# Shaping a minibinder for a bacterial DUF4440 protein

The target is a bacterial DUF4440 domain-containing protein, and the sequence here may represent just one domain of it. Its site lies mainly on helices near the N-terminus, where leucines sit among polar and charged side chains.

Target sequence: MNNDLNLVMLLERELLHPTTRANKQRIHALLSDDFQEVGASGQAFGKETVLAALPNESETTFSVHEMQAQQLSSDVILVTYRLEKHHAETMANSLRSSLWVRGSEHWKMRYHQGTLIR

The binder is a 64-residue miniprotein that faces this site with helix 1 and helix 2.

Starting binder sequence: MYEGFTEKEFEELYELASAFFDQPEADGFFNEKTFKVIYEVLADFIDGLTKEVFEEVVKRYLNQ

Every structure here, and every verdict on whether a swap strengthens, weakens or maintains binding, comes from calculation rather than measurement. Each candidate is built from and compared with the reference, meaning the best design so far. Target residues are always marked as such, and all others belong to the binder.

## The helices along the target's leucines

Q: In helix 1, A19 rests against target L7, while E25 grazes target R26 and A29. What does A19P/E25Q do?

A: Predicted affinity decreases sharply. P19 only brushes target L7, Q25 grazes target R26, and L16 loses target L7, although E40 gains packing against target H17. Proline lacks the backbone NH that a helix needs and is the likelier culprit, but the swaps are not separated.

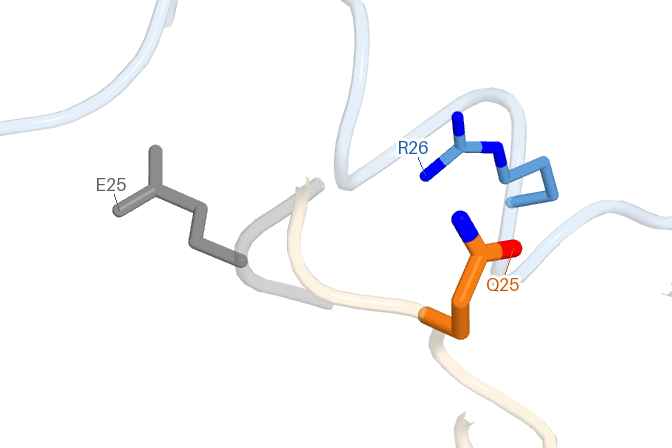
E25Q near target R26, with the old binder laid onto the new pose; close-ups show old side chains in gray, new ones in orange and target residues in blue. Throughout, dashed lines are the polar contacts of just the one model drawn; the description keeps to bonds found in a majority of the models.

Q: F45 in helix 2 lies against target N6, M9 and L10. How does F45H fare?

A: It is strongly disfavored by the calculation. The candidate cannot be placed reliably on the target, so there are no contacts to explain the result.

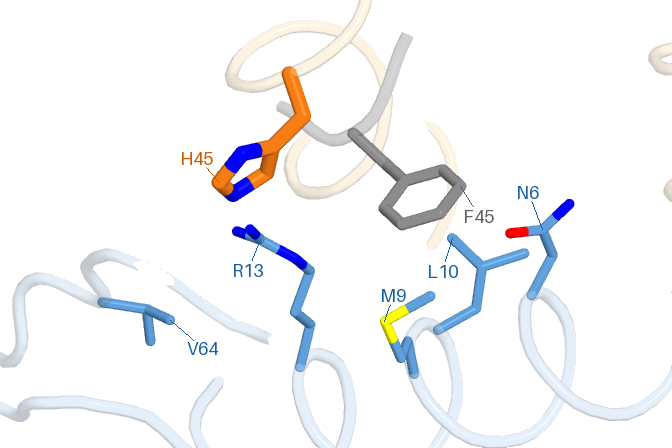
F45H among target N6, M9, L10 and R13, with the candidate laid onto the earlier design's pose.

Q: In helix 1, Q23 leans on target L11, and E25 skims target R26 and A29. What follows from Q23I/E25Q?

A: This candidate ranks lower. I23 still meets target L11, and Q25 skims only target R26. Losing either the glutamine's polar tip or a negative charge near that arginine could be responsible.

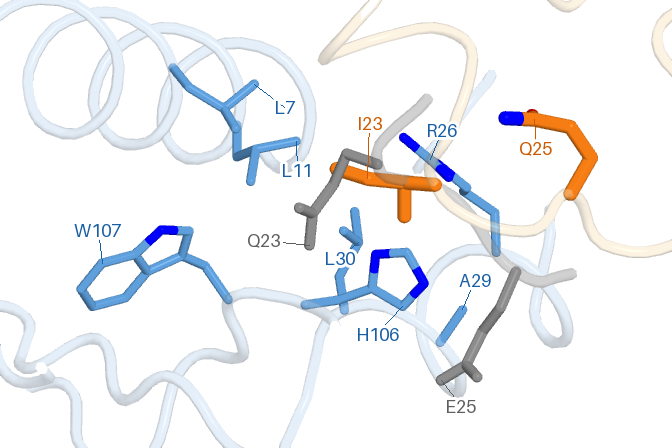
Q23I/E25Q with target L11, R26, A29 and their neighbors.

Q: F20 in helix 1 covers target L7, L10, L11 and E14, and V41 in helix 2 meets target L10, R13 and E14. What is the effect of F20Y/V41T?

A: Predicted affinity increases, and this becomes the reference. Both positions keep their partners, Y20 adds a hydrogen bond to target E14, and V37 now touches that glutamate too. Each swap introduces a hydroxyl with little change in shape, which plausibly suits a place where leucines border charged residues. Neither can be credited alone.

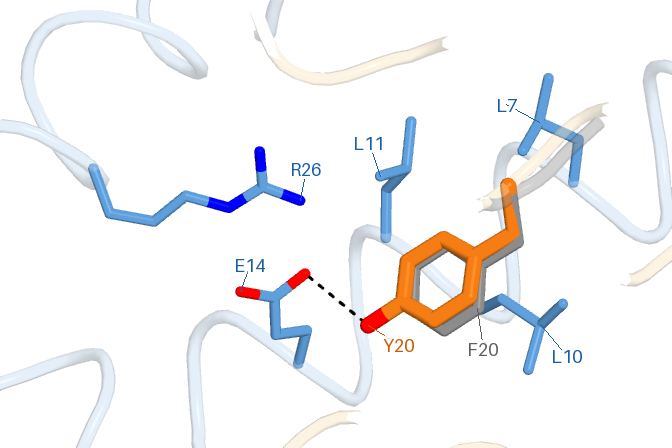
F20Y beside target L7, L10, L11 and E14.

## The loop and the flanking helix positions

Q: Loop residue F29 lightly touches target R26, and L42 in helix 2 sits against target L10. Where does F29Y/L42Y rank?

A: Far lower than the reference. Y29 hydrogen-bonds to target E14 and packs against target R26, and Y42 keeps target L10, but Y20 and V37 lose their packing with target E14. Y29 may crowd its neighbors, or tyrosine may be too bulky at position 42.

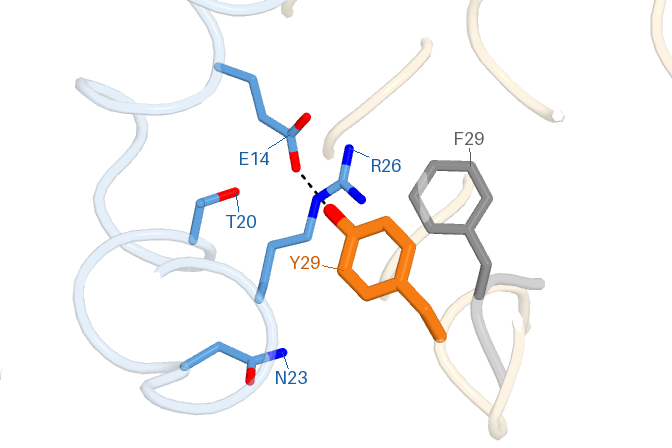
F29Y with target E14, T20, N23 and R26.

Q: A19 now only skims target N3 and L7, while L42 contacts target L10. What happens with A19P/L42A?

A: The pair is predicted to be highly deleterious. No dependable model of the complex emerges. On general grounds, proline could distort helix 1, and alanine could leave a gap beside target L10.

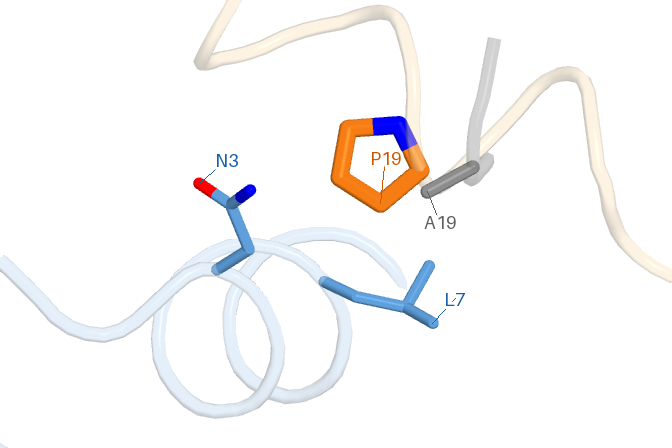
A19P near target N3 and L7.

Q: A19 grazes target N3 and L7, and F45 now spans target N6, M9, L10 and R13. How does A19H/F45L compare?

A: Predicted affinity decreases greatly. H19 finds no lasting partner, and L45 retains only target M9. V37 also loses target E14, and E40 its hydrogen bond to target H17. Leucine may cover this surface less well than a flat ring, though H19 could share the blame.

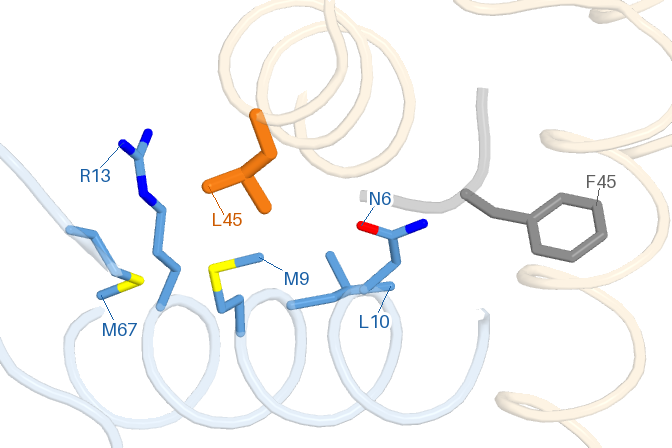
F45L with target N6, M9, L10 and R13, the old binder laid onto the new pose.

Q: In helix 2, E40 hydrogen-bonds to target H17, and T41 lies against target L10, R13 and E14. What does E40Y/T41V bring?

A: A much lower rank. Y40 merely brushes target H17, and V41 keeps target L10 and E14 but misses target R13. The lost hydrogen bond and the lost threonine hydroxyl are both plausible costs on this polar stretch.

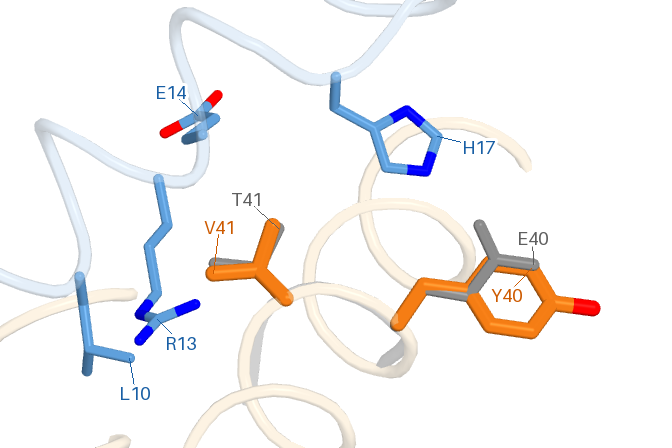
E40Y/T41V facing target L10, R13, E14 and H17.

Q: D22 in helix 1 just reaches target H106, as loop residue F29 does target R26. What is predicted for D22E/F29V?

A: The calculation strongly disfavors it. Neither new residue holds a steady contact, while E25 gains packing against target R26. Such small interface changes do not explain the drop, so the cause may lie in the binder's own fold.

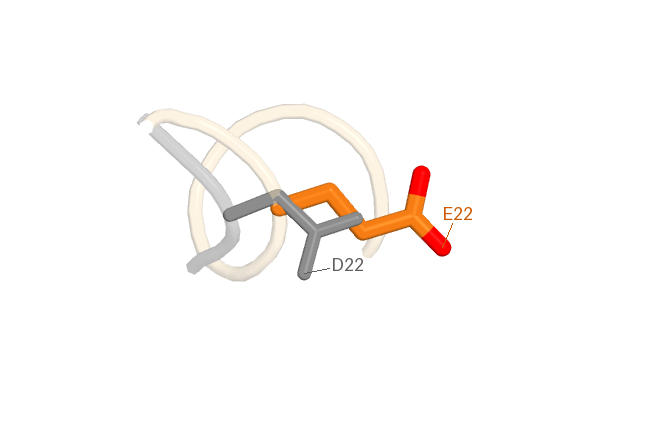
D22E, with no target residue close enough to be drawn.

## The contacts around target L10 and L11

Q: Y20 covers target L7, L10, L11 and E14 and hydrogen-bonds to that glutamate, while T41 meets target L10, R13 and E14. How does Y20F/T41I fare?

A: Predicted affinity decreases. F20 keeps the packing without the hydrogen bond, and I41 loses target L10. V37 also parts from target E14, and F45 from target R13. This again suggests that a hydroxyl helps here, without showing which position matters more.

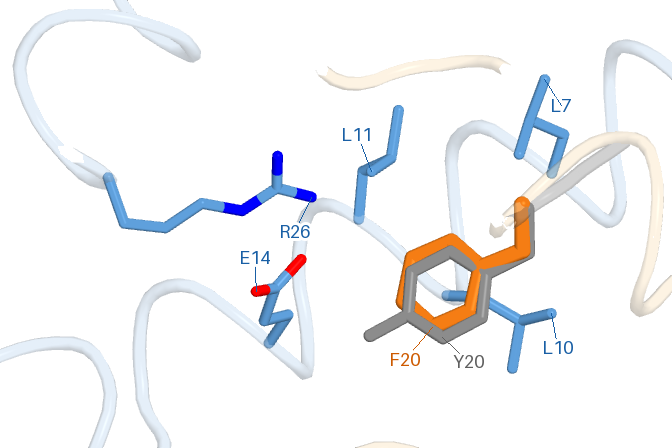
Y20F beside target L7, L10, L11 and E14.

Q: L16 in helix 1 nestles against target N6, L7 and L10. What does L16F do?

A: It is predicted to be severely deleterious. F16 touches the same residues, so the contacts offer no explanation. A broad, rigid ring may fit this space less comfortably than leucine.

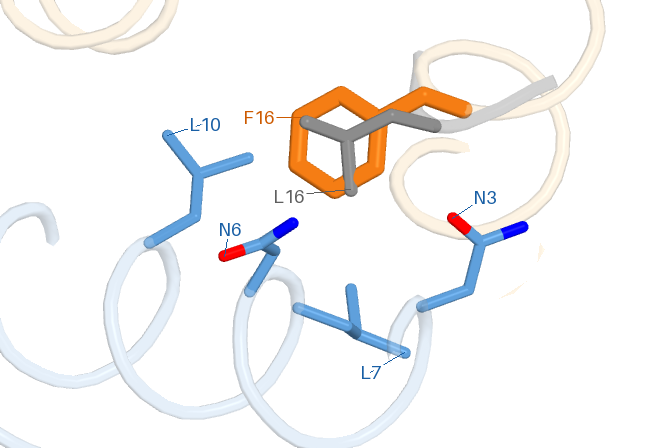
L16F among target N3, N6, L7 and L10.

Q: Q23 rests on target L11, and V37 in helix 2 on target E14, H17 and T19. Where does Q23L/V37I land?

A: It ranks far lower. Its placement on the target is too uncertain to yield contacts, leaving open whether lost polarity at 23 or extra bulk at 37 is at fault.

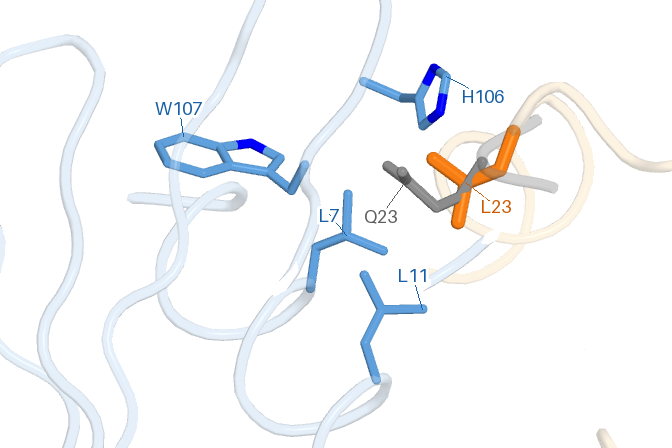
Q23L near target L7, L11, H106 and W107.

Q: With Q23 lying against target L11, what is the effect of Q23Y alone?

A: Predicted affinity decreases steeply. Yet Y23 reaches target L11, R26, L30 and H106 and hydrogen-bonds to the backbone of target W107. These gains do not account for the result. Accommodating the large ring may cost more than they return.

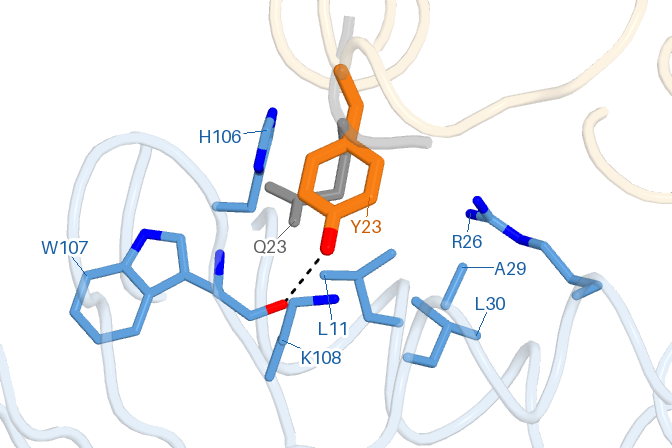
Q23Y with target L11, R26, L30, H106 and W107.

## The rim by target R26 and the adjoining core

Q: P24 in helix 1 makes only glancing contact with target R26. How does P24L compare?

A: Predicted affinity increases greatly, and P24L joins F20Y/V41T in the reference. L24 itself only grazes target E14 and R26, but D27 gains a salt bridge to target R26 and packing against target A29. Y20 and V37 give up packing with target E14. Removing proline probably lets this part of the helix settle so that D27 meets the arginine.

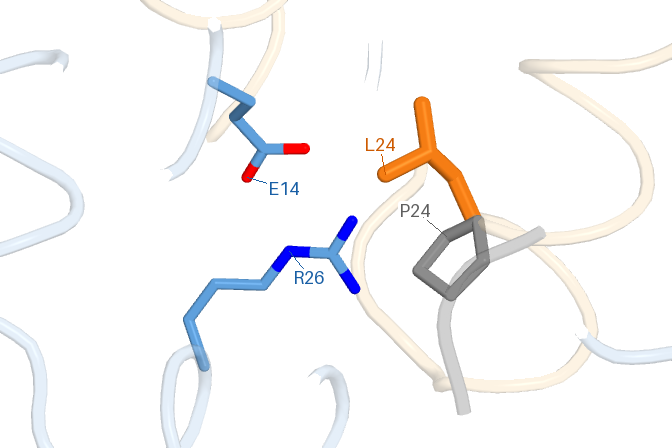
P24L near target E14 and R26.

Q: L16 now contacts target N6 and L7, and L42 contacts target L10. What comes of L16F/L42S?

A: The pair is heavily disfavored by the calculation. F16 meets target N6 and L10, S42 hardly reaches target L10, and Q23 loses target L11. L16F is already costly alone, so any added penalty from putting a small polar serine beside a leucine is uncertain.

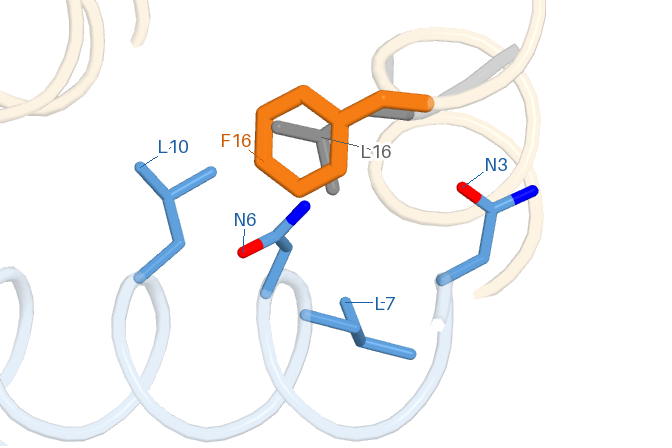
L16F with target N3, N6, L7 and L10.

Q: D27 in helix 1 forms a salt bridge with target R26 and touches target A29. What does D27E change?

A: The swap is predicted to be about neutral and is not carried forward. E27 forms salt bridges with target R26 and K108 but leaves target A29, and Q23 loses target L11. The negative charge is preserved, and the gains and losses may simply cancel.

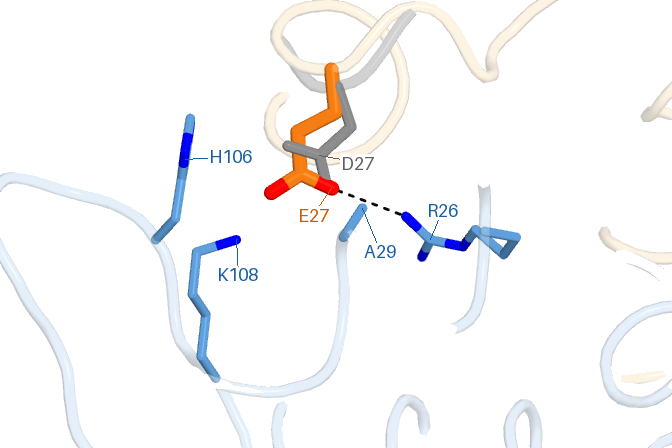
D27E among target R26, A29, H106 and K108.

## The patch around target N3 and N6

Q: A19 brushes target L7, and F45 lies across target N6, M9, L10 and R13. What is predicted for A19L/F45H?

A: This candidate ranks higher and becomes the reference. L19 reaches target N3, while H45 hydrogen-bonds to target N6 and R13 and packs against target M9, L10 and R13. F29 gains target E14, and D44 loses its salt bridge to target R13. Histidine seems to offer both a flat ring and polar partners for this mixed surface. However, F45H alone is strongly disfavored in the starting design, so its fit may depend on L19 or the swaps kept since, or L19 may supply the gain.

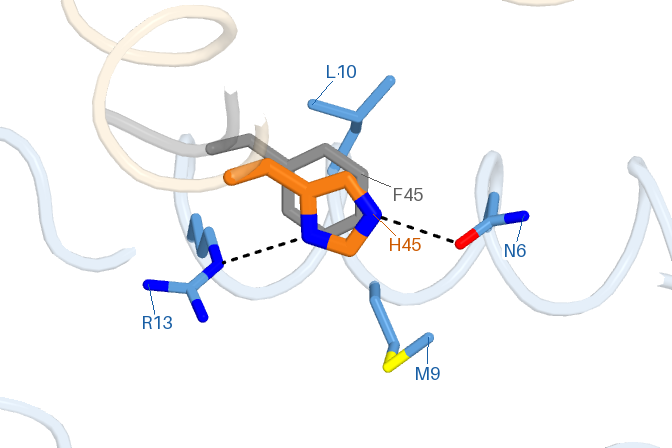
F45H facing target N6, M9, L10 and R13.

Q: L16 sits against target N6, L7 and L10, and V37 against target H17 and T19. How does L16F/V37I fare?

A: Predicted affinity decreases sharply. F16 adds target N3 and I37 adds target T20, but Q23 loses target L11, F29 loses target E14, and H45 loses its hydrogen bond to target R13. Extra bulk may push other contacts out of register, consistent with every candidate carrying L16F. The share due to V37I is unknown.

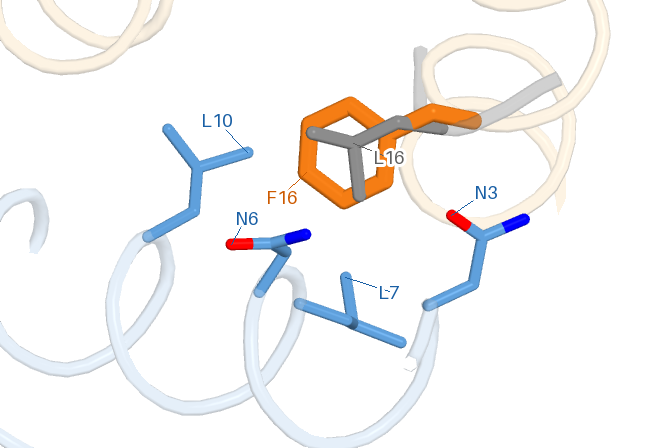
L16F beside target N3, N6, L7 and L10.

## The whole interface

The best design overall carries A19L/F20Y/P24L/V41T/F45H. It ranks far higher than the start, and its interface is predicted with confidence.

Final binder sequence: MYEGFTEKEFEELYELASLYFDQLEADGFFNEKTFKVIYETLADHIDGLTKEVFEEVVKRYLNQ

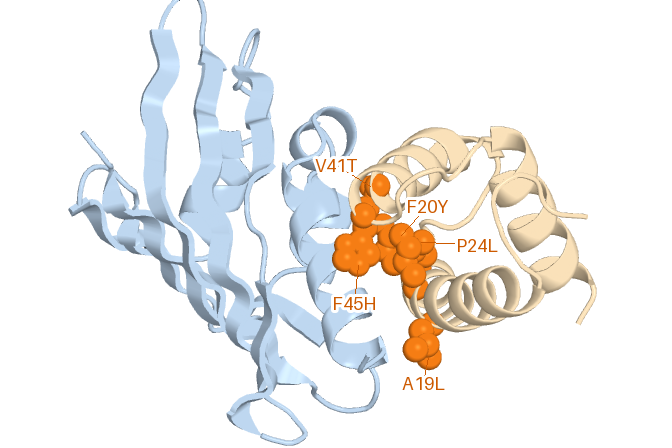
The final complex, with the target in pale blue, the binder in pale orange and side chains that differ from the start as orange spheres.

The predictions favor a closely fitted hydrophobic center, with L16, Y20, T41 and L42 together covering target L7, L10 and L11. Where those leucines meet polar residues, the favored side chains combine packing with polarity. Y20 hydrogen-bonds to target E14, and T41 lies beside target R13 and E14. Q23 touches target L11 and H106 and bonds to the backbone of target W107, while H45 bonds to target N6 and R13. Y20 with T41, and H45 with L19 against target N3, are supported only as pairs.

At the rim, the calculation favors helix-friendly leucine over proline at 24, and accepts either acidic residue at 27 opposite target R26. The best design also keeps F29 against target E14 and R26, compact V37 against target H17 and T19, and E40 hydrogen-bonded to target H17.

The predictions argue against proline at 19 or 24, phenylalanine at 16 and tyrosine at 23. Less directly, since the evidence comes from paired swaps, they also disfavor aliphatic residues at 23, leucine at 45, and the replacements tried for F29, V37, E40 and L42. Against this target, adding bulk merely to touch more residues often lowers predicted affinity.